User: Which surface of the target, uridine kinase from Rhodococcus, does the binder cover?

Target sequence: MNRQKTFGADDSGSLVEHVVRCHEVRFGRTVVGLSGIEASGKSTIADELADGILTAGHDVVTIRGDEFSTAKAVRNNNPDTVRGYLEDAYDYSILSSRVLVPLRSAEVSDISYVSTDPETDESVVMKSRVPDRAIVLVEGVLLFRGLTRDQFDLRIWVEASFDESLRRAKVRPRDVSYYGTAEAIVSRYESRFHPAQRIHLRDDRPQLTSHVIVRS

Starting minibinder sequence: MKRSRSREEVRREFKEKFAENLKELLKYFARDLEVLFEFFKEKSDDDGGGEEAMLDFLAIFFSYSRYFKKFLKNSEEKYELLVEEAEED

Folding the sequences together gives this model.
Amino acid sequence: MNRQKTFGADDSGSLVEHVVRCHEVRFGRTVVGLSGIEASGKSTIADELADGILTAGHDVVTIRGDEFSTAKAVRNNNPDTVRGYLEDAYDYSILSSRVLVPLRSAEVSDISYVSTDPETDESVVMKSRVPDRAIVLVEGVLLFRGLTRDQFDLRIWVEASFDESLRRAKVRPRDVSYYGTAEAIVSRYESRFHPAQRIHLRDDRPQLTSHVIVRS
Amino acid sequence: MKRSRSREEVRREFKEKFAENLKELLKYFARDLEVLFEFFKEKSDDDGGGEEAMLDFLAIFFSYSRYFKKFLKNSEEKYELLVEEAEED
Repeated sequence: MNRQKTFGADDSGSLVEHVVRCHEVRFGRTVVGLSGIEASGKSTIADELADGILTAGHDVVTIRGDEFSTAKAVRNNNPDTVRGYLEDAYDYSILSSRVLVPLRSAEVSDISYVSTDPETDESVVMKSRVPDRAIVLVEGVLLFRGLTRDQFDLRIWVEASFDESLRRAKVRPRDVSYYGTAEAIVSRYESRFHPAQRIHLRDDRPQLTSHVIVRS
Repeated sequence: MKRSRSREEVRREFKEKFAENLKELLKYFARDLEVLFEFFKEKSDDDGGGEEAMLDFLAIFFSYSRYFKKFLKNSEEKYELLVEEAEED
């Protein structure tokens, strides 16, 4: 992909059209990564994209990066809390070996992987059937680094400022439920999530290397 | 913090926290294995149901192997930092 495309927040139809066109000129599955910083709007965009793909007549399978969370005893044990988030919060080796790599073969139609709920630490084996012509949409933070970065056919980066991330986080039901107060949310975002994302932006440069930017 | 801790105190606190965190990790490993055993019992056909259950078992086992390795590495680093900051007994 030698030309980066950019779409506005209110241009979901054009984003859908672009993804579908990329898929239609390919044989087999198209594996799409959709990433961005915390509270960037990527889940909403992922839902809109999946709905649009279905309306356009294509199969879509959605997978969430937070399904690959590590247990609390692992992700909170790093003496450097920022590095702990960046390196230990997700086990994307499972995403790679159990989802992304197998789905490169048209002969693989079933995937399974261990998923851990980050709030309860409960783990289950997830099983999914993936049609051989499906668009596979993977949405999550930190997807475009390390092992998984080059395992997507299309990389979509949801662009949002850190200030907008904080404003959205303060009213996100999940963050409000989990952290309780705006002060606690801001504290967590500023002390851990955003410093980790600044390292990610600096070292992995997802804004420059993604095929698509969606302004949020 | 403002107050220095003795190396004896640091070792005691680390031991307690290490044991508690290890117990949590083992608890969730055991729970995941129980879930898998129930699936294995439900898949009693000759068409590869047992093989699928075994592959799922190995996936859980390898995930926890990576978790234990990372847990031990981080715990060692944490111990070294705490002892380095502590006063001699």

Advisor: The site spans target strands within S112 to K127 and neighbouring helices and loops within S69 to R98. All structures and outcomes here are computed, and none is measured.

User: What does the first trial, N21Y+D32E, do to the predicted strength of the complex?

Advisor: It weakens it. Both replacements lie in the binder's first helix. Neither this variant nor the start has a reliable pose, so contacts cannot explain the drop.

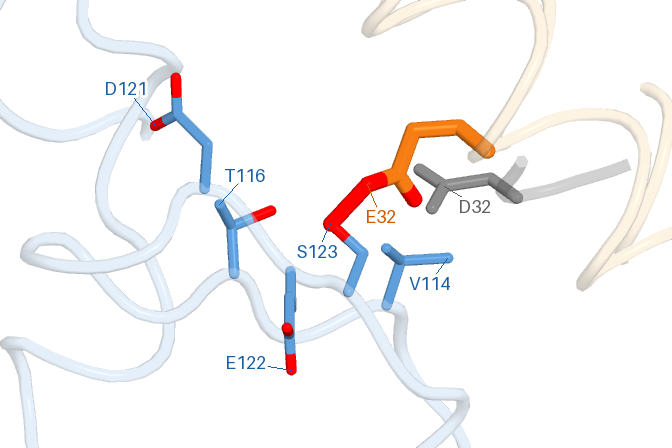
D32E near target V114, T116 and S123, with the old side chain gray, the new one orange and target residues blue. The close-ups each come from a single predicted structure, whose polar contacts are dashed; only those that persist from model to model count as bonds in the text.

User: After L25F+K70A, does predicted binding go down?

Advisor: Yes, it falls. The first helix gains an aromatic ring and the second loses a charge, but the placement remains too uncertain to say why that hurts.

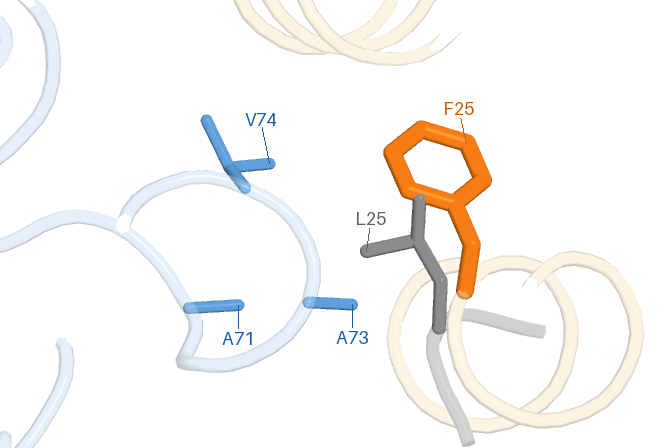
L25F near target A71, A73 and V74.

User: Would swapping the start for D56L+A59E improve our hit?

Advisor: Yes, a large predicted improvement, and a well-defined pose appears. On the binder's second helix, L56 rests against target S112 and Y113, while E59 lies against target I94 and R98 and hydrogen-bonds to S97. Leucine is probably easier to bury than aspartate, and glutamate may suit the nearby arginine, though their contributions cannot be separated. Both carry forward in the best design so far.

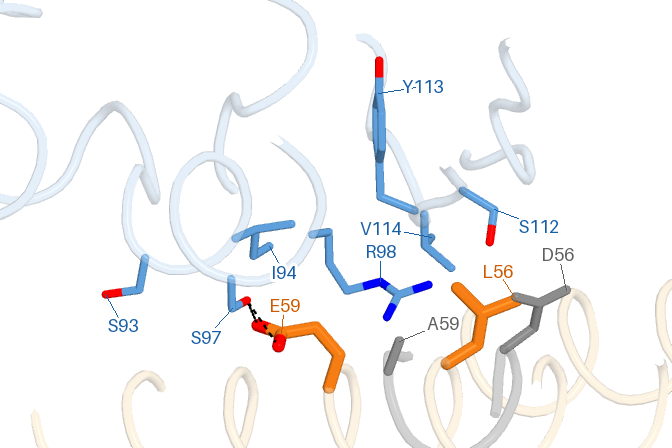
D56L+A59E with target I94, S97, R98, S112 and Y113.

User: After N74G, is the binder expected to attach better?

Advisor: No, less well. Binder N74 nestles against target N77, N78 and P79 and hydrogen-bonds to D88. Glycine only grazes N77 and P79, and its flexibility may loosen the second helix.

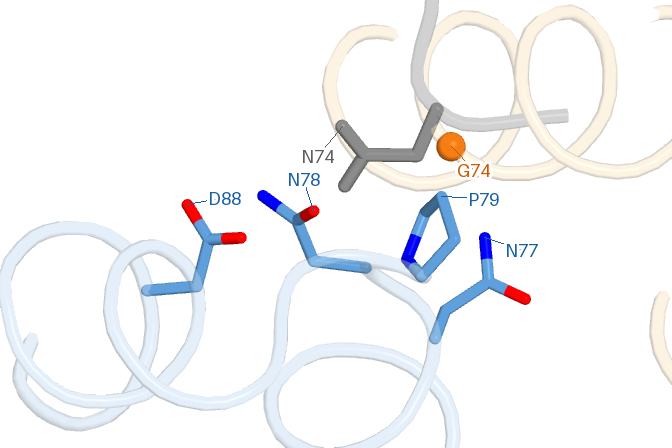
N74G with target N77, N78, P79 and D88.

User: True or false: with L55E, predicted binding falls below that of the best design so far.

Advisor: False, it holds about level. Binder L55, on the second helix, hardly reaches target R98, whereas glutamate forms a salt bridge with it. The cost of displacing water may offset that attraction. The leucine stays.

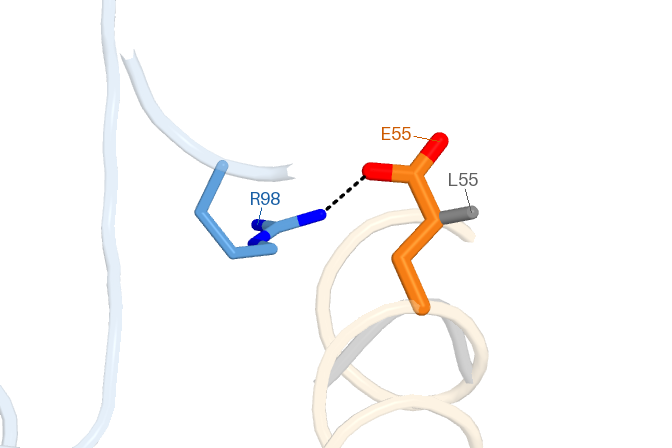
L55E with target R98.

User: Where does F39V stand relative to the best design so far?

Advisor: Behind it in predicted binding. Binder F39, on the first helix, covers target V125 and K127, but valine reaches only V125. Distant hydrogen bonds to target N77 and D88 also disappear, suggesting that a large side chain here steadies the whole pose.

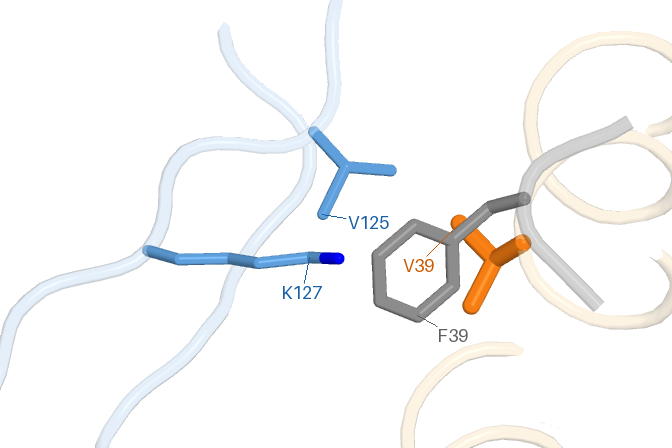
F39V with target V125 and K127.

User: What does R31P+K70H do to the modelled strength of the complex?

Advisor: It weakens it greatly, and no dependable pose remains. Binder R31 loses hydrogen bonds to target S123 and the D121 backbone. Binder K70 loses a salt bridge with target D88 and a hydrogen bond to the E87 backbone. Proline may disrupt the first helix, and histidine is shorter than lysine and mostly neutral, so either could be responsible.

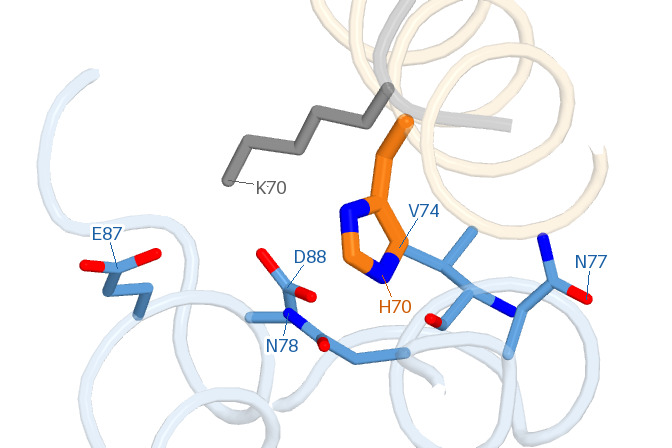
K70H laid onto the earlier design's pose, with target V74, E87 and D88.

User: Does predicted binding drop after E59Q+F71W?

Advisor: No, it stays about level. Binder Q59 keeps target I94 and R98, adds Y113 and V114, and trades the S97 hydrogen bond for one to the V114 backbone. Binder W71 meets target N77 just as phenylalanine does. Some first-helix contacts fade, and neither replacement is kept. A charge at binder position 59 seems dispensable here.

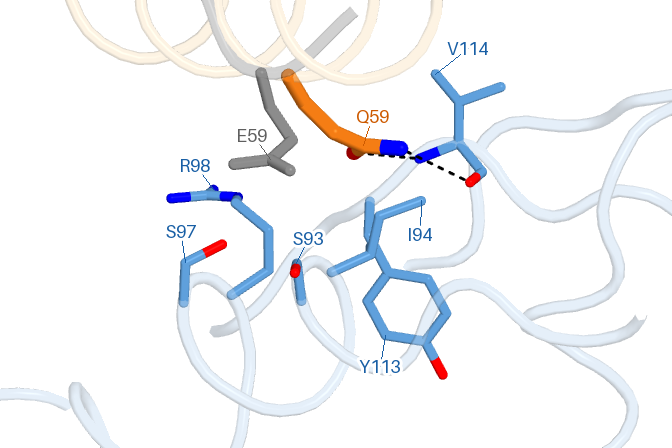
E59Q with target I94, S97, R98, Y113 and V114.

User: Would adopting R31W improve our hit?

Advisor: No, it is a predicted setback. Tryptophan leans on target E122 in place of arginine's hydrogen bonds to D121 and S123. A bulky ring may fit this polar edge poorly.

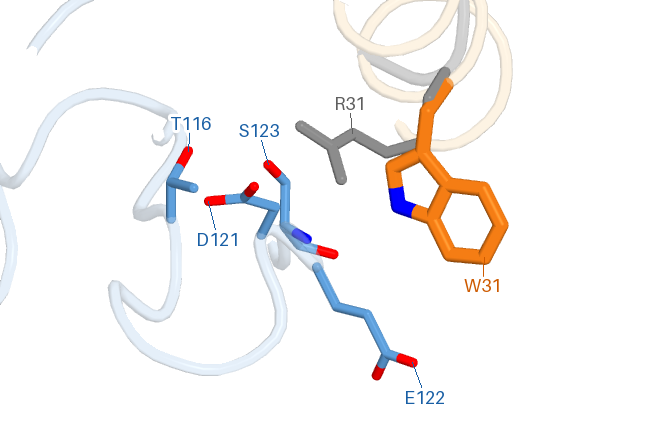
R31W with target D121, E122 and S123.

User: With L56V+E59I, should the binder attach better?

Advisor: No, far less well in the prediction. Binder V56 leaves target S112 and Y113 and merely brushes R98. Binder I59 keeps target R98 but loses I94 and S97. Both side chains branch close to the backbone, which may limit their reach and strain the helix.

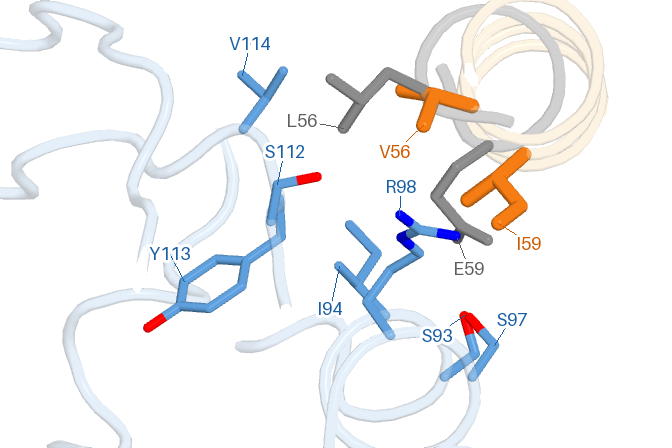
L56V+E59I with target I94, S97, R98, S112 and Y113.

User: True or false: R31N+F39W is expected to bind less well than the best design so far.

Advisor: False, about equally well, and it is not kept. Binder N31 makes no lasting contact, so arginine's hydrogen bonds appear expendable, unless the other replacement compensates. Binder W39 touches target V125 but not K127, like the earlier valine, suggesting that bulk matters more there than the K127 contact.

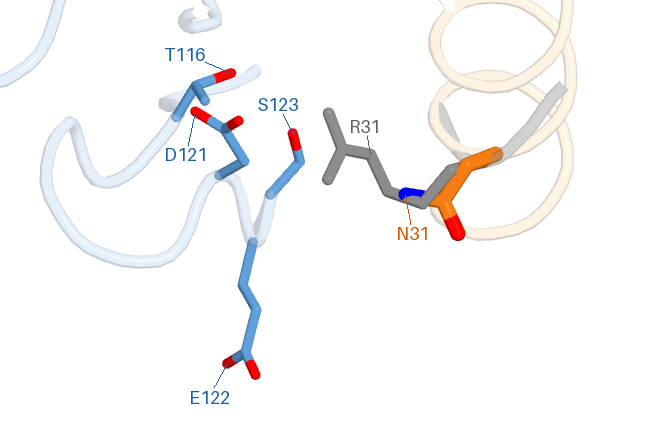
R31N near target D121, E122 and S123.

User: Where does D32R stand against the best design so far?

Advisor: Ahead in predicted binding. Binder D32 hydrogen-bonds only to target S123. Arginine keeps that partner, lies along V114, and adds hydrogen bonds to T116 and the backbone of V114 and S115. Its length and multiple donors probably suit this strand's exposed oxygens. Nearby, binder Y28 shifts its hydrogen bond from target D121 to T116, and binder L25 meets target V74. D32R joins the best design so far.

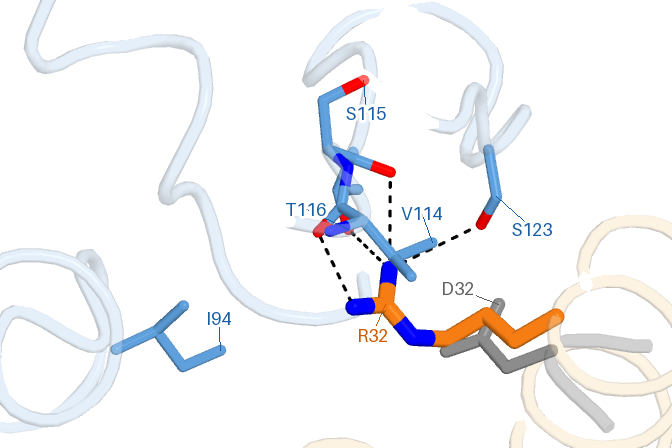
D32R with target V114, S115, T116 and S123.

User: What does Y28A+E51K do to the predicted strength of the complex?

Advisor: It weakens it. Binder Y28 fits against target A71, T116 and D121, whereas alanine scarcely reaches A71 and D121 and loses the T116 hydrogen bond. Binder R32 also lets go of target S115. Binder position 51 has no lasting contact either way, so the missing ring is the likelier cause, though unproven.

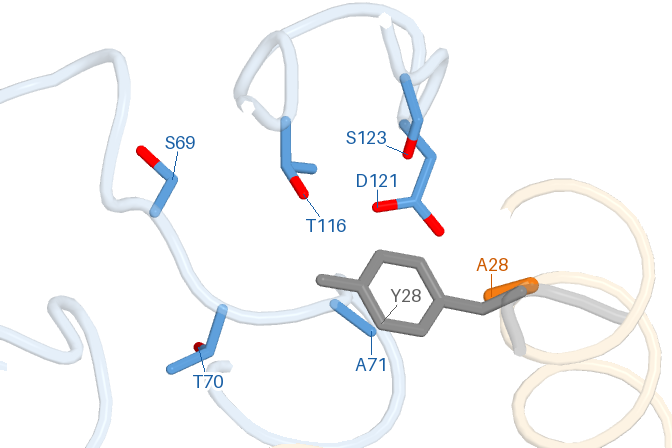
Y28A with target A71, T116 and D121.

User: Does modelled binding go down after E59D+Y67K?

Advisor: Yes, sharply, and the pose becomes uncertain. Binder E59 normally touches target I94, R98 and Y113, which the shorter aspartate may miss. Binder Y67 covers target T70, V74 and D91 and hydrogen-bonds to D91. Lysine might pair with that acid but lacks the flat ring. Either loss could matter.

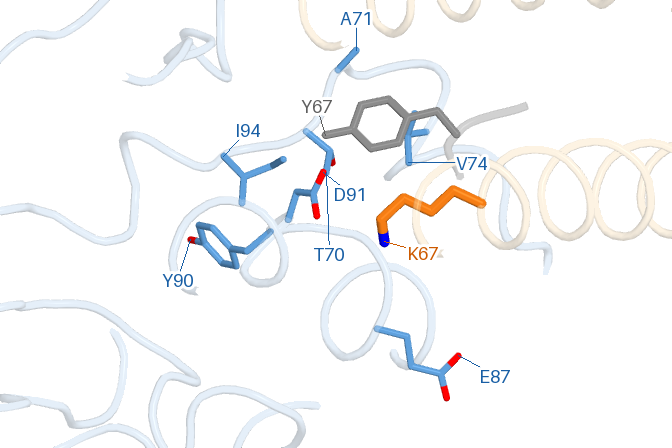
Y67K with target T70, V74 and D91.

User: Would switching to K73R improve our hit?

Advisor: No, it is a lateral change in the prediction. Binder K73 has no lasting contact, and arginine only skims target D88. This second-helix position seems peripheral, and lysine stays.

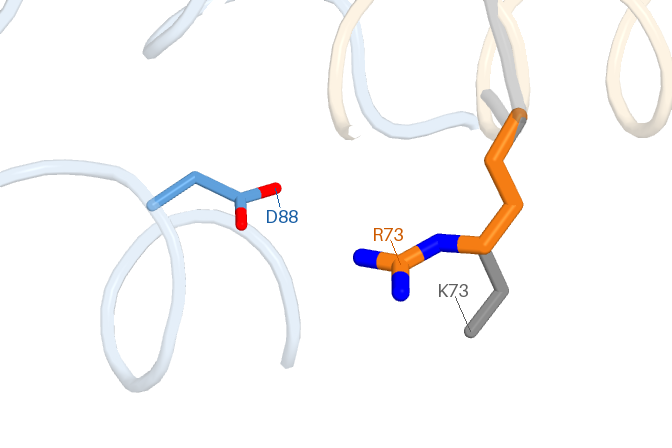
K73R with target D88.

User: After N74S, is the binder predicted to attach better?

Advisor: No, about as before, so asparagine stays. Serine keeps target N77 but gives up N78, P79 and the D88 hydrogen bond, while binder K70 settles against target D88. Glycine's earlier penalty may therefore reflect flexibility or having no side chain, more than that lost bond.

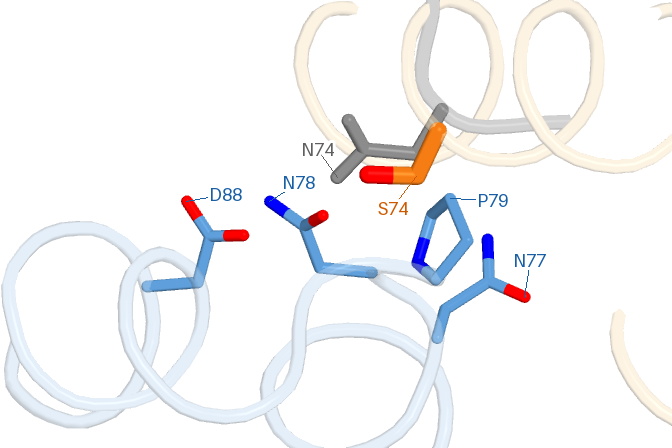
N74S with target N77, N78, P79 and D88.

User: True or false: E24Y+L56I lowers predicted binding relative to the best design so far.

Advisor: True, it does. Binder E24 just brushes target A73, while tyrosine sits against it and hydrogen-bonds to D121. However, binder I56 leaves target S112 and Y113 for V125, binder R32 loses its bonds to the target backbone, and binder E52 loses its salt bridge with target K127. Isoleucine's shape may shift the interface, though this pair does not isolate it.

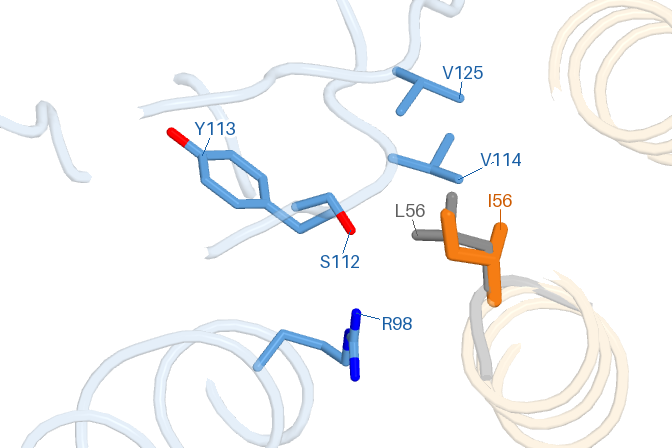
L56I with target S112, Y113 and V125.

User: Which design is best overall, and what does this target want?

Advisor: The best is D32R+D56L+A59E, with a confidently modelled interface and far better predicted binding than the start.

Final sequence: MKRSRSREEVRREFKEKFAENLKELLKYFARRLEVLFEFFKEKSDDDGGGEEAMLLFLEIFFSYSRYFKKFLKNSEEKYELLVEEAEED

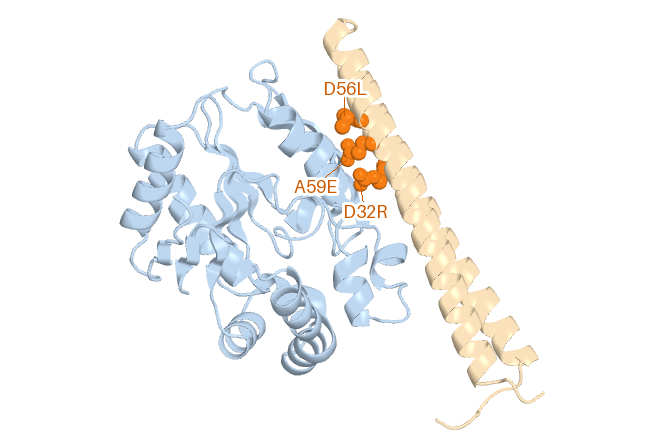
The whole final complex, with the target pale blue, the binder pale orange and side chains that differ from the start as orange spheres.

On the binder's first helix, the predictions favor arginine at 32 to hydrogen-bond along target V114 to T116, and a large aromatic at 39 over target V125. On the second, they favor leucine at 56 against target S112 and Y113, and glutamate or glutamine at 59 beside target I94 and R98. Binder Y28, Y67 and K70 also look worth keeping, for target T116, D91 and D88 respectively. Apart from positions 32 and 39, that evidence comes from paired replacements.

The predictions disfavor glycine at binder position 74, valine at 39 and tryptophan at 31. Less certainly, they argue against proline at 31, valine or isoleucine at 56, and isoleucine or aspartate at 59. Changing the charged side chains on offer at binder positions 55 and 73 brings no notable predicted gain.